Designing a nanobody against a folate pathway enzyme

The target is 2-amino-4-hydroxy-6-hydroxymethyldihydropteridine pyrophosphokinase, an enzyme of folate synthesis, here from Alphaproteobacteria. The site spans one face of a helix, the strand and loop that follow it, and part of another helix. All structures and binding outcomes here are computed predictions, not measurements.

Target sequence: MTELAKIYVALGANLPCDGLSPQETLTEALQRMSGRSVTPVSVSGYWTSPAWPDPARPAYVNAVAEIATDLSAGRLLRVLQDIEDGLGRERNMRWDSRTLDLDIVDYRGLVVDEAELTLPHPRAQERAFVLLPLQEIAPGWVHPVSKRGISELISCLSDEVLAETRPIR

Starting nanobody: EVKLVESGGGLVQPGGSLRLSCAASGSSEGFLIMGWYRQTPGKQRDLVADITLTGRTIYGDSVKGRFTISRDNTKNTVYLQMNSLKPEDTAVYYCYGLQPGQPLYWGQGTQVTVSS

Predicted complex (target, then binder):
């Protein structure tokens, strides 16, 4: 099992309502994964991107992590959803809007197309805020469906999309 | 290069205490998370405890209330105070650290043995 293809999770958080920075929120999400039998084995640097669909909302901080786990893809998704919900609830947010997004990008190259689970993530190849951090930790990554390498996928993004996603130093 | 070096392991009687230290060298940047896993022969590594750069802690269920993790960010060092030790705590304890843009760093491990 330990020598199989890898699992990647995308993380995103925007500015907090109650005192934690987005970076601190992502760090706490990674820590909670460790407490749920999901071990982060590497994480990208942090990147910033505009909020969508309303760019007047706080910008996002994004990262991608490689994780190790014995959980199935479905159980992993539930753990990630629990962490999203727990952090939102514990932050005592004024709005019901969530400030943390955790998505499975690729689960060991599996291709799944179910109502509640689509792998690889259906829009990962369109998102600079996924591909740029993913490239930092997995420069040899190949999309499980298109079979295109990550450098090629990034080259297909528009200059505008790429310019809006910037590393945080 | 970044290295994690554990110290403080050894043999102790049940009910005793040990304090593990793990110092990181080769990097001036802080670790997002530092902590400890432990492993008994034939089993996977289990989370013991970890601590974020800002001090948030998580403990494995079997050690809550007995172990305390802390860190000194100026020294890139994490500490594990282990009290009320039980024979079940016998394991190799591995320090680990997570930095952005890097693979997870592991120490080489330190043996803790709890027996009469």
């Amino acid at each position: 099992m330990t020598e199989l293809a890898k699992i990647y999770v995308a993380l995103g958080a925007n500015l907090p309502c109650d005192g934690l920075s987005p970076q601190e929120t992502l760090t706490e999400a990674l820590q909670r994964m460790s407490g749920r039998s999901v071990t982060p084995v590497s994480v990208s640097g942090y990147w910033t991107s505009p909020a969508w669909p309303d760019p007047a909302r706080p910008a996002y901080v994004n990262a991608v992590a490689e994780i190790a786990t014995d959980l199935s893809a479905g159980r992993l998704l539930r753990v990630l959803q629990d962490i999203e919900d727990g952090l939102g609830r514990e932050r005592n947010m004024r709005w019901d809007s969530r400030t943390l997004d955790l998505d499975i990008v690729d689960y060991r190259g599996l291709v799944v197309d179910e109502a509640e689970l689509t792998l690889p993530h259906p829009r990962a190849q369109e998102r600079a805020f996924v591909l740029l951090p993913l490239q930092e930790i997995a420069p040899g990554w190949v999309h499980p469906v298109s079979k295109r390498g990550i450098s090629e996928l990034i080259s297909c993004l528009s200059d505008e999309v790429l310019a809006e996603t910037r590393p945080i130093r | 290069e970044v290295k994690l070096v554990e110290s403080g392991g050894g043999l102790v009687q049940p009910g005793g205490s040990l304090r593990l230290s793990c110092a990181a060298s080769g990097s001036s940047e802080g670790f997002l998370i530092m902590g400890w896993y432990r492993q008994t022969p034939g089993k996977q590594r289990d989370l013991v405890a970890d601590i974020t750069l800002t001090g948030r802690t998580i403990y494995g269920d079997s050690v809550k209330g007995r172990f305390t993790i802390s860190r000194d960010n100026t020294k890139n060092t994490v500490y594990l105070q282990m009290n009320s030790l039980k024979p079940e705590d016998t394991a190799v304890y591995y320090c680990y650290g997570l930095q952005p843009g890097q693979p997870l760093y592991w120490g080489q491990g330190t043996q803790v043995t709890v027996s009469s």

Residues are numbered sequentially along each chain, not by an antibody scheme. Of the nanobody's three binding loops, CDR1 and CDR2 meet the first of those helices, while CDR3 runs along the strand. Each candidate makes one swap in the current lead, the best design so far.

Does L32K gain or lose predicted affinity compared with the starting design? Prediction: It loses a great deal. In CDR1, Leu32 rests against the target's Tyr46. With lysine there, the binder cannot be placed reliably, perhaps because a charged side chain is a poor substitute in this hydrophobic contact.

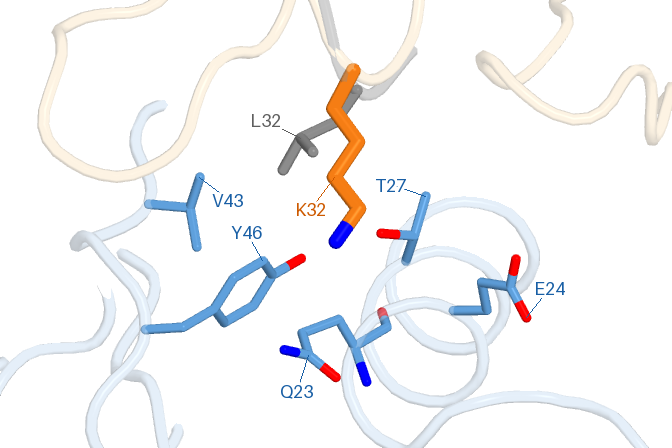
L32K laid onto the earlier design's pose near target Thr27, Val43 and Tyr46, with the old side chain gray, the new one orange and target residues blue. These views use one predicted model apiece and draw its polar contacts as dashes; the text follows the consensus of the predictions, so the two can differ.

What does I58T do to modelled affinity? Prediction: It reduces it sharply. Ile58 in CDR2 lies against Gln31 and Arg32 on the target helix. Threonine keeps the branched shape but is smaller and more polar, so it may cover them less well. Its own contacts are unknown, as no dependable binding arrangement emerges.

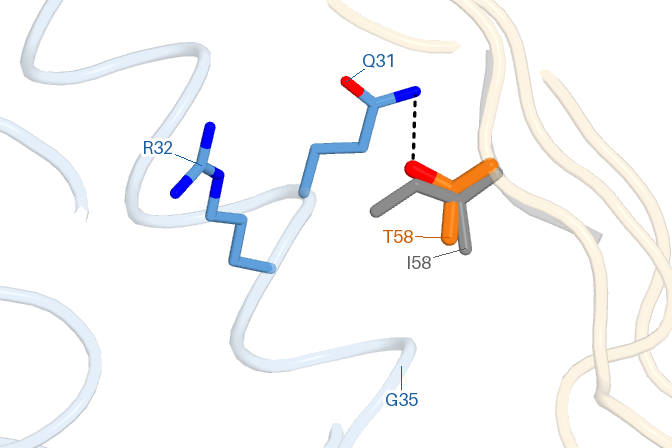
I58T beside target Gln31, Arg32 and Gly35.

Is the L98Y candidate expected to bind less well than the current lead? Prediction: Yes, far less well. Leu98 in CDR3 sits against the target's Val43. Tyrosine leaves the binder's position uncertain, possibly because its rigid ring and hydroxyl do not fit where leucine did.

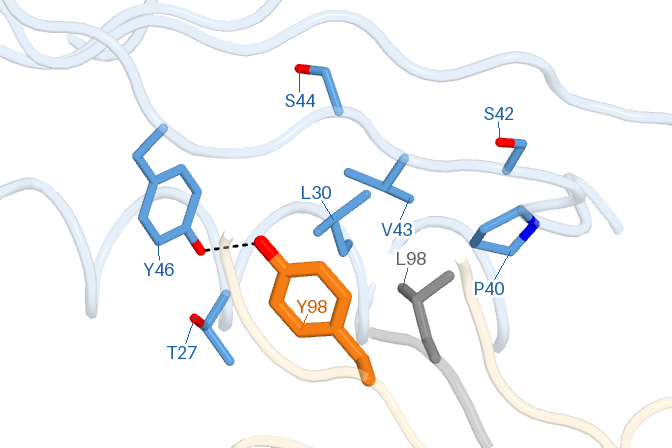
L98Y among target residues including Leu30, Pro40 and Val43.

What happens to predicted affinity when G101R is introduced? Prediction: It rises greatly, and this candidate becomes the current lead. Gly101 in CDR3 forms a backbone-to-backbone hydrogen bond with target Val43. Arginine keeps that bond and reaches target Gly45 and Glu136. Extra contact and a positive charge near an acidic residue plausibly explain the gain, which comes even though binder Arg56 now sits near the like-charged target Arg91.

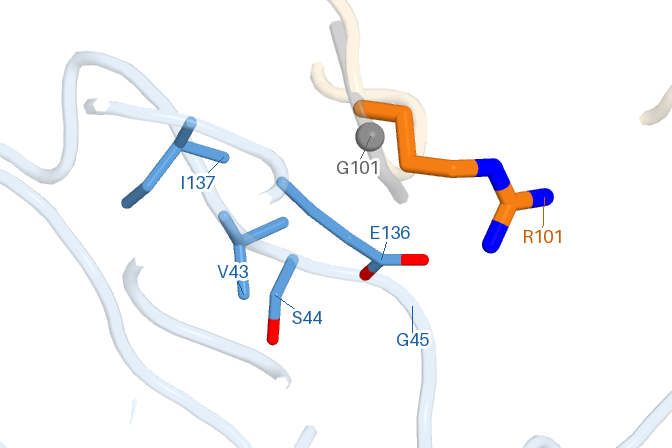
G101R with target Val43, Gly45 and Glu136.

A quick check on I58L: gain, loss or wash? Prediction: Gain, and the swap is carried forward. In the lead carrying Arg101, binder Ile58 leans on target Gln31, and leucine does the same. Its different branching may fit the helix better, but the contacts alone do not explain the improvement.

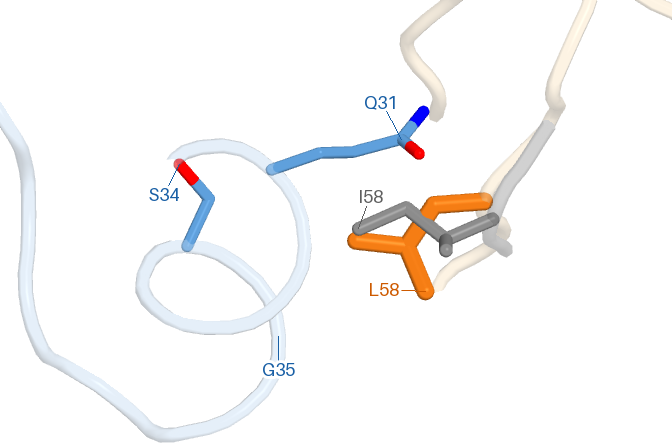
I58L beside target Gln31, Ser34 and Gly35.

Does L58N compromise modelled binding relative to the current lead? Prediction: Yes, it weakens it. Asparagine still touches target Gln31, as leucine did. The two have similar shapes, so this result, together with the earlier threonine, suggests that the position needs a nonpolar side chain.

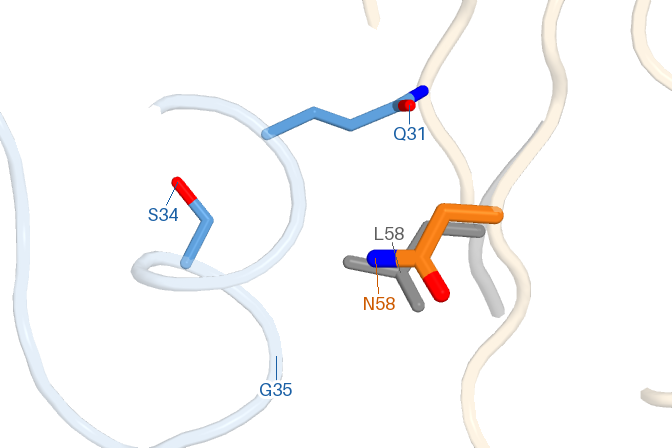
L58N beside target Gln31, Ser34 and Gly35.

Does R56G gain or lose predicted affinity? Prediction: It loses affinity. Arg56 in CDR2 lies against target Glu28 and forms a salt bridge with it. Glycine keeps the backbone hydrogen bond to target Gln31 but gives up both interactions with Glu28. That apparently costs more than is saved by removing a positive charge near target Arg32.

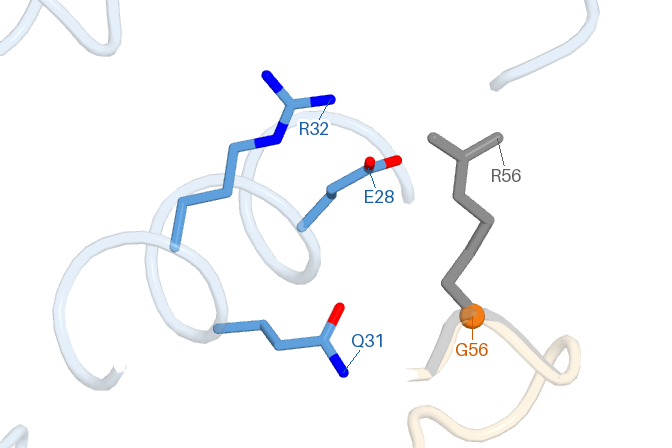
R56G with target Glu28, Gln31 and Arg32.

What does T54Y do to computed affinity? Prediction: It raises it, giving a new lead. Thr54 in CDR2 contacts target Glu24, while tyrosine spans both Glu24 and Thr27. Elsewhere, binder Arg101 gains a salt bridge with target Glu136. Both the ring's broader coverage of the helix and this charge pair may contribute.

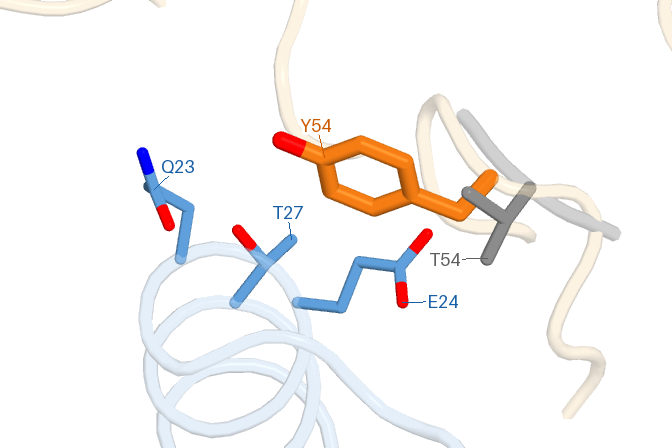
T54Y against target Gln23, Glu24 and Thr27.

Is the L58M candidate expected to bind less well than the current lead? Prediction: No, about as well. Methionine retains the contact with target Gln31 and adds Gly35. A second unbranched or leucine-like hydrophobic side chain seems acceptable here, but the extra reach brings no clear benefit, so Leu58 stays.

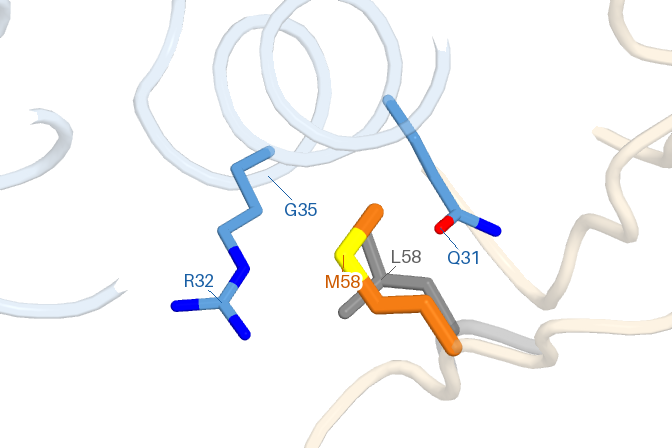
L58M near target Gln31, Arg32 and Gly35.

What happens to modelled affinity with P100G? Prediction: It falls steeply. Pro100 in CDR3 only grazes target Val43, Ser44 and Gly45. Glycine grazes Val43 alone, and binder Leu47 loses its contact with target Ser34. These small changes hardly account for the drop, so glycine's flexibility may be unsettling the loop.

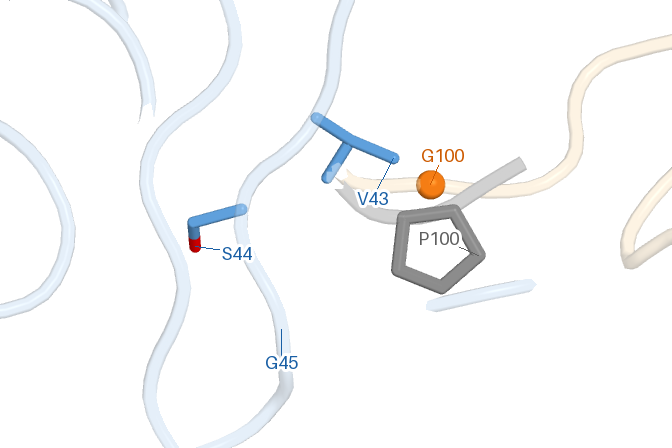
P100G beside target Val43, Ser44 and Gly45.

And L98M: gain, loss or wash? Prediction: Wash, so the lead keeps Leu98. Leucine now touches target Ser42 and Val43, whereas methionine touches Pro40 and Val43. A flexible hydrophobic chain of similar size appears to trade one neighbor for another at little cost.

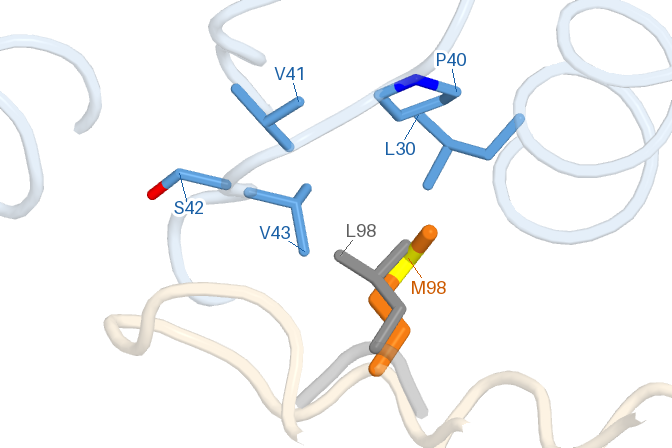
L98M with target Pro40, Ser42 and Val43.

Does L98N compromise predicted binding? Prediction: Yes, it does. Asparagine gives up leucine's contacts with target Ser42 and Val43 and merely brushes Pro40. The salt bridge from binder Arg101 to target Glu136 also disappears. A short polar side chain probably seats CDR3 less well on the strand.

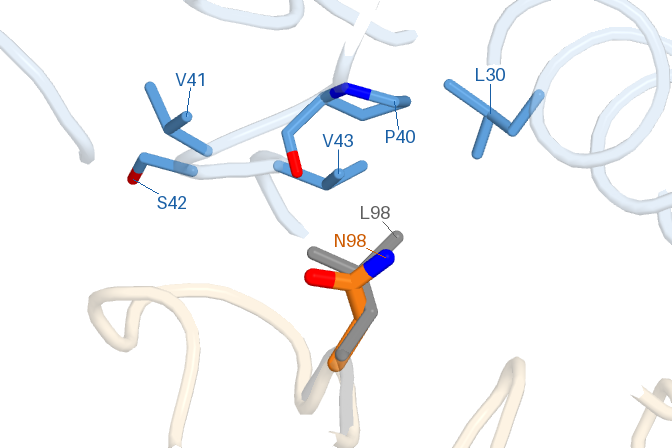
L98N with target Pro40, Ser42 and Val43.

Does P100W gain or lose computed affinity? Prediction: Neither, it is roughly conserved, and proline stays. Tryptophan replaces proline's glancing contacts with packing against target Ser44, Gly45, Tyr46 and Arg169, which may offset the loss of proline's rigidity. Binder Leu47 again parts from target Ser34, so that loss alone is unlikely to explain the glycine result.

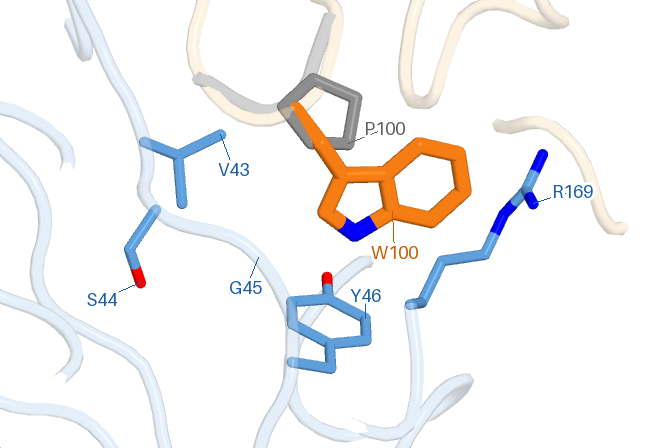
P100W near target Ser44, Gly45, Tyr46 and Arg169.

What does Q99V do to predicted affinity? Prediction: It leaves it about the same, and the lead is unchanged. At this CDR3 position, glutamine and valine both make only marginal contact with target Val43, so the change in polarity probably matters little to the interface.

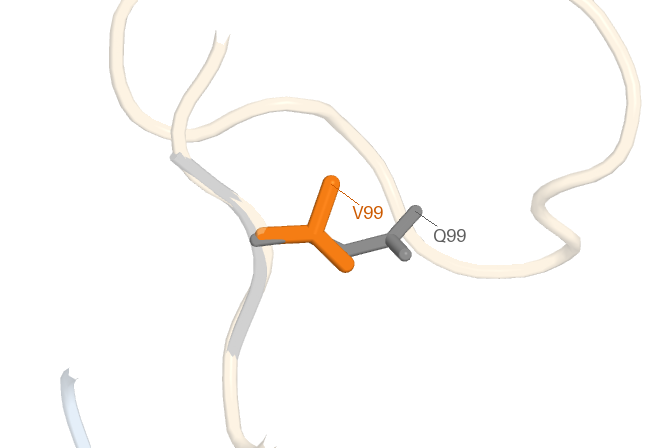
Q99V, with no target residue close enough to be drawn.

Is the P100Q candidate expected to bind less well than the current lead? Prediction: No, about equally well, and the swap is not kept. Where proline skims the surface, glutamine settles against target Ser44, Gly45 and Tyr46 and hydrogen bonds to the Ser44 backbone. As with tryptophan, new contacts may just compensate for a looser loop.

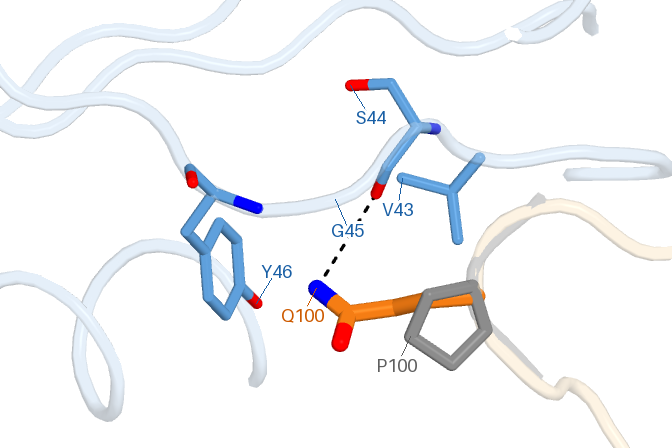
P100Q beside target Ser44, Gly45 and Tyr46.

What happens to modelled affinity when L104V is introduced? Prediction: It holds steady, and Leu104 stays in CDR3. Both residues rest against target Val41 and share a backbone-to-backbone hydrogen bond with it. The smaller hydrophobic side chain seems sufficient.

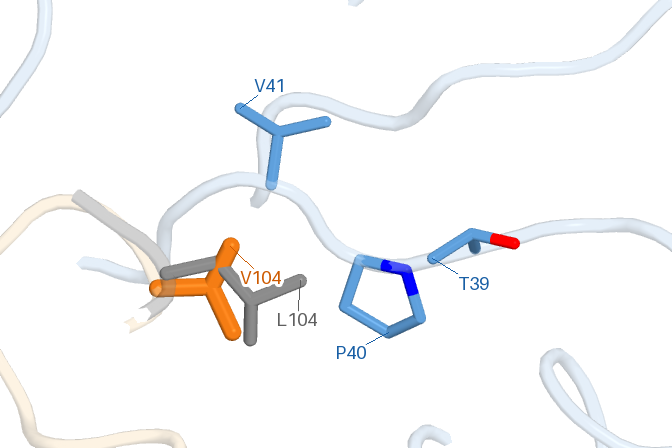
L104V along target Thr39, Pro40 and Val41.

The best design overall is T54Y/I58L/G101R. It is predicted to bind far better than the starting nanobody, with a confidently modelled interface.

Final sequence: EVKLVESGGGLVQPGGSLRLSCAASGSSEGFLIMGWYRQTPGKQRDLVADITLYGRTLYGDSVKGRFTISRDNTKNTVYLQMNSLKPEDTAVYYCYGLQPRQPLYWGQGTQVTVSS

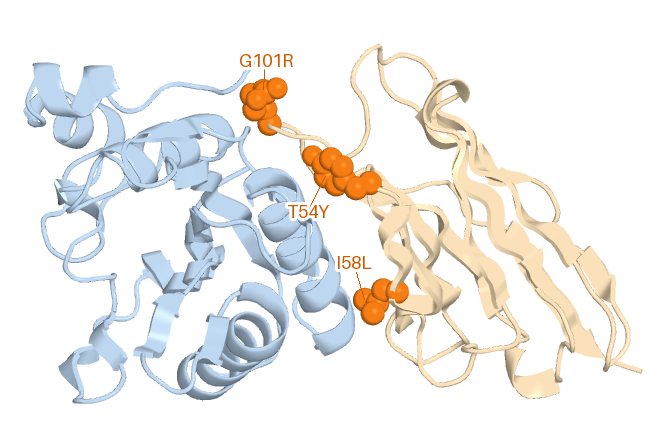
The whole final complex, with the target pale blue, the binder pale orange and the side chains changed by T54Y/I58L/G101R as orange spheres.

Along the target helix, the predictions favor a binder with tyrosine at 54 to cover Glu24 and Thr27, arginine at 56 to pair with Glu28, and leucine or methionine at 58 against Gln31. Binder Ile33, Asp50 and Thr52 also contact Gln31, though no swap tests them.

Around the target strand, they favor keeping binder Leu32 against Tyr46, leucine or methionine at 98 against Val43, and an arginine at 101 that reaches Glu136. The backbones of binder residues 101 and 104 bond to target Val43 and Val41. There is more freedom at binder positions 99 and 104, which accept valine, and at 100, where tryptophan or glutamine can stand in for proline.

The predictions argue against lysine at binder position 32, small polar side chains at 58, asparagine or bulky tyrosine at 98, and glycine at 56 or 100.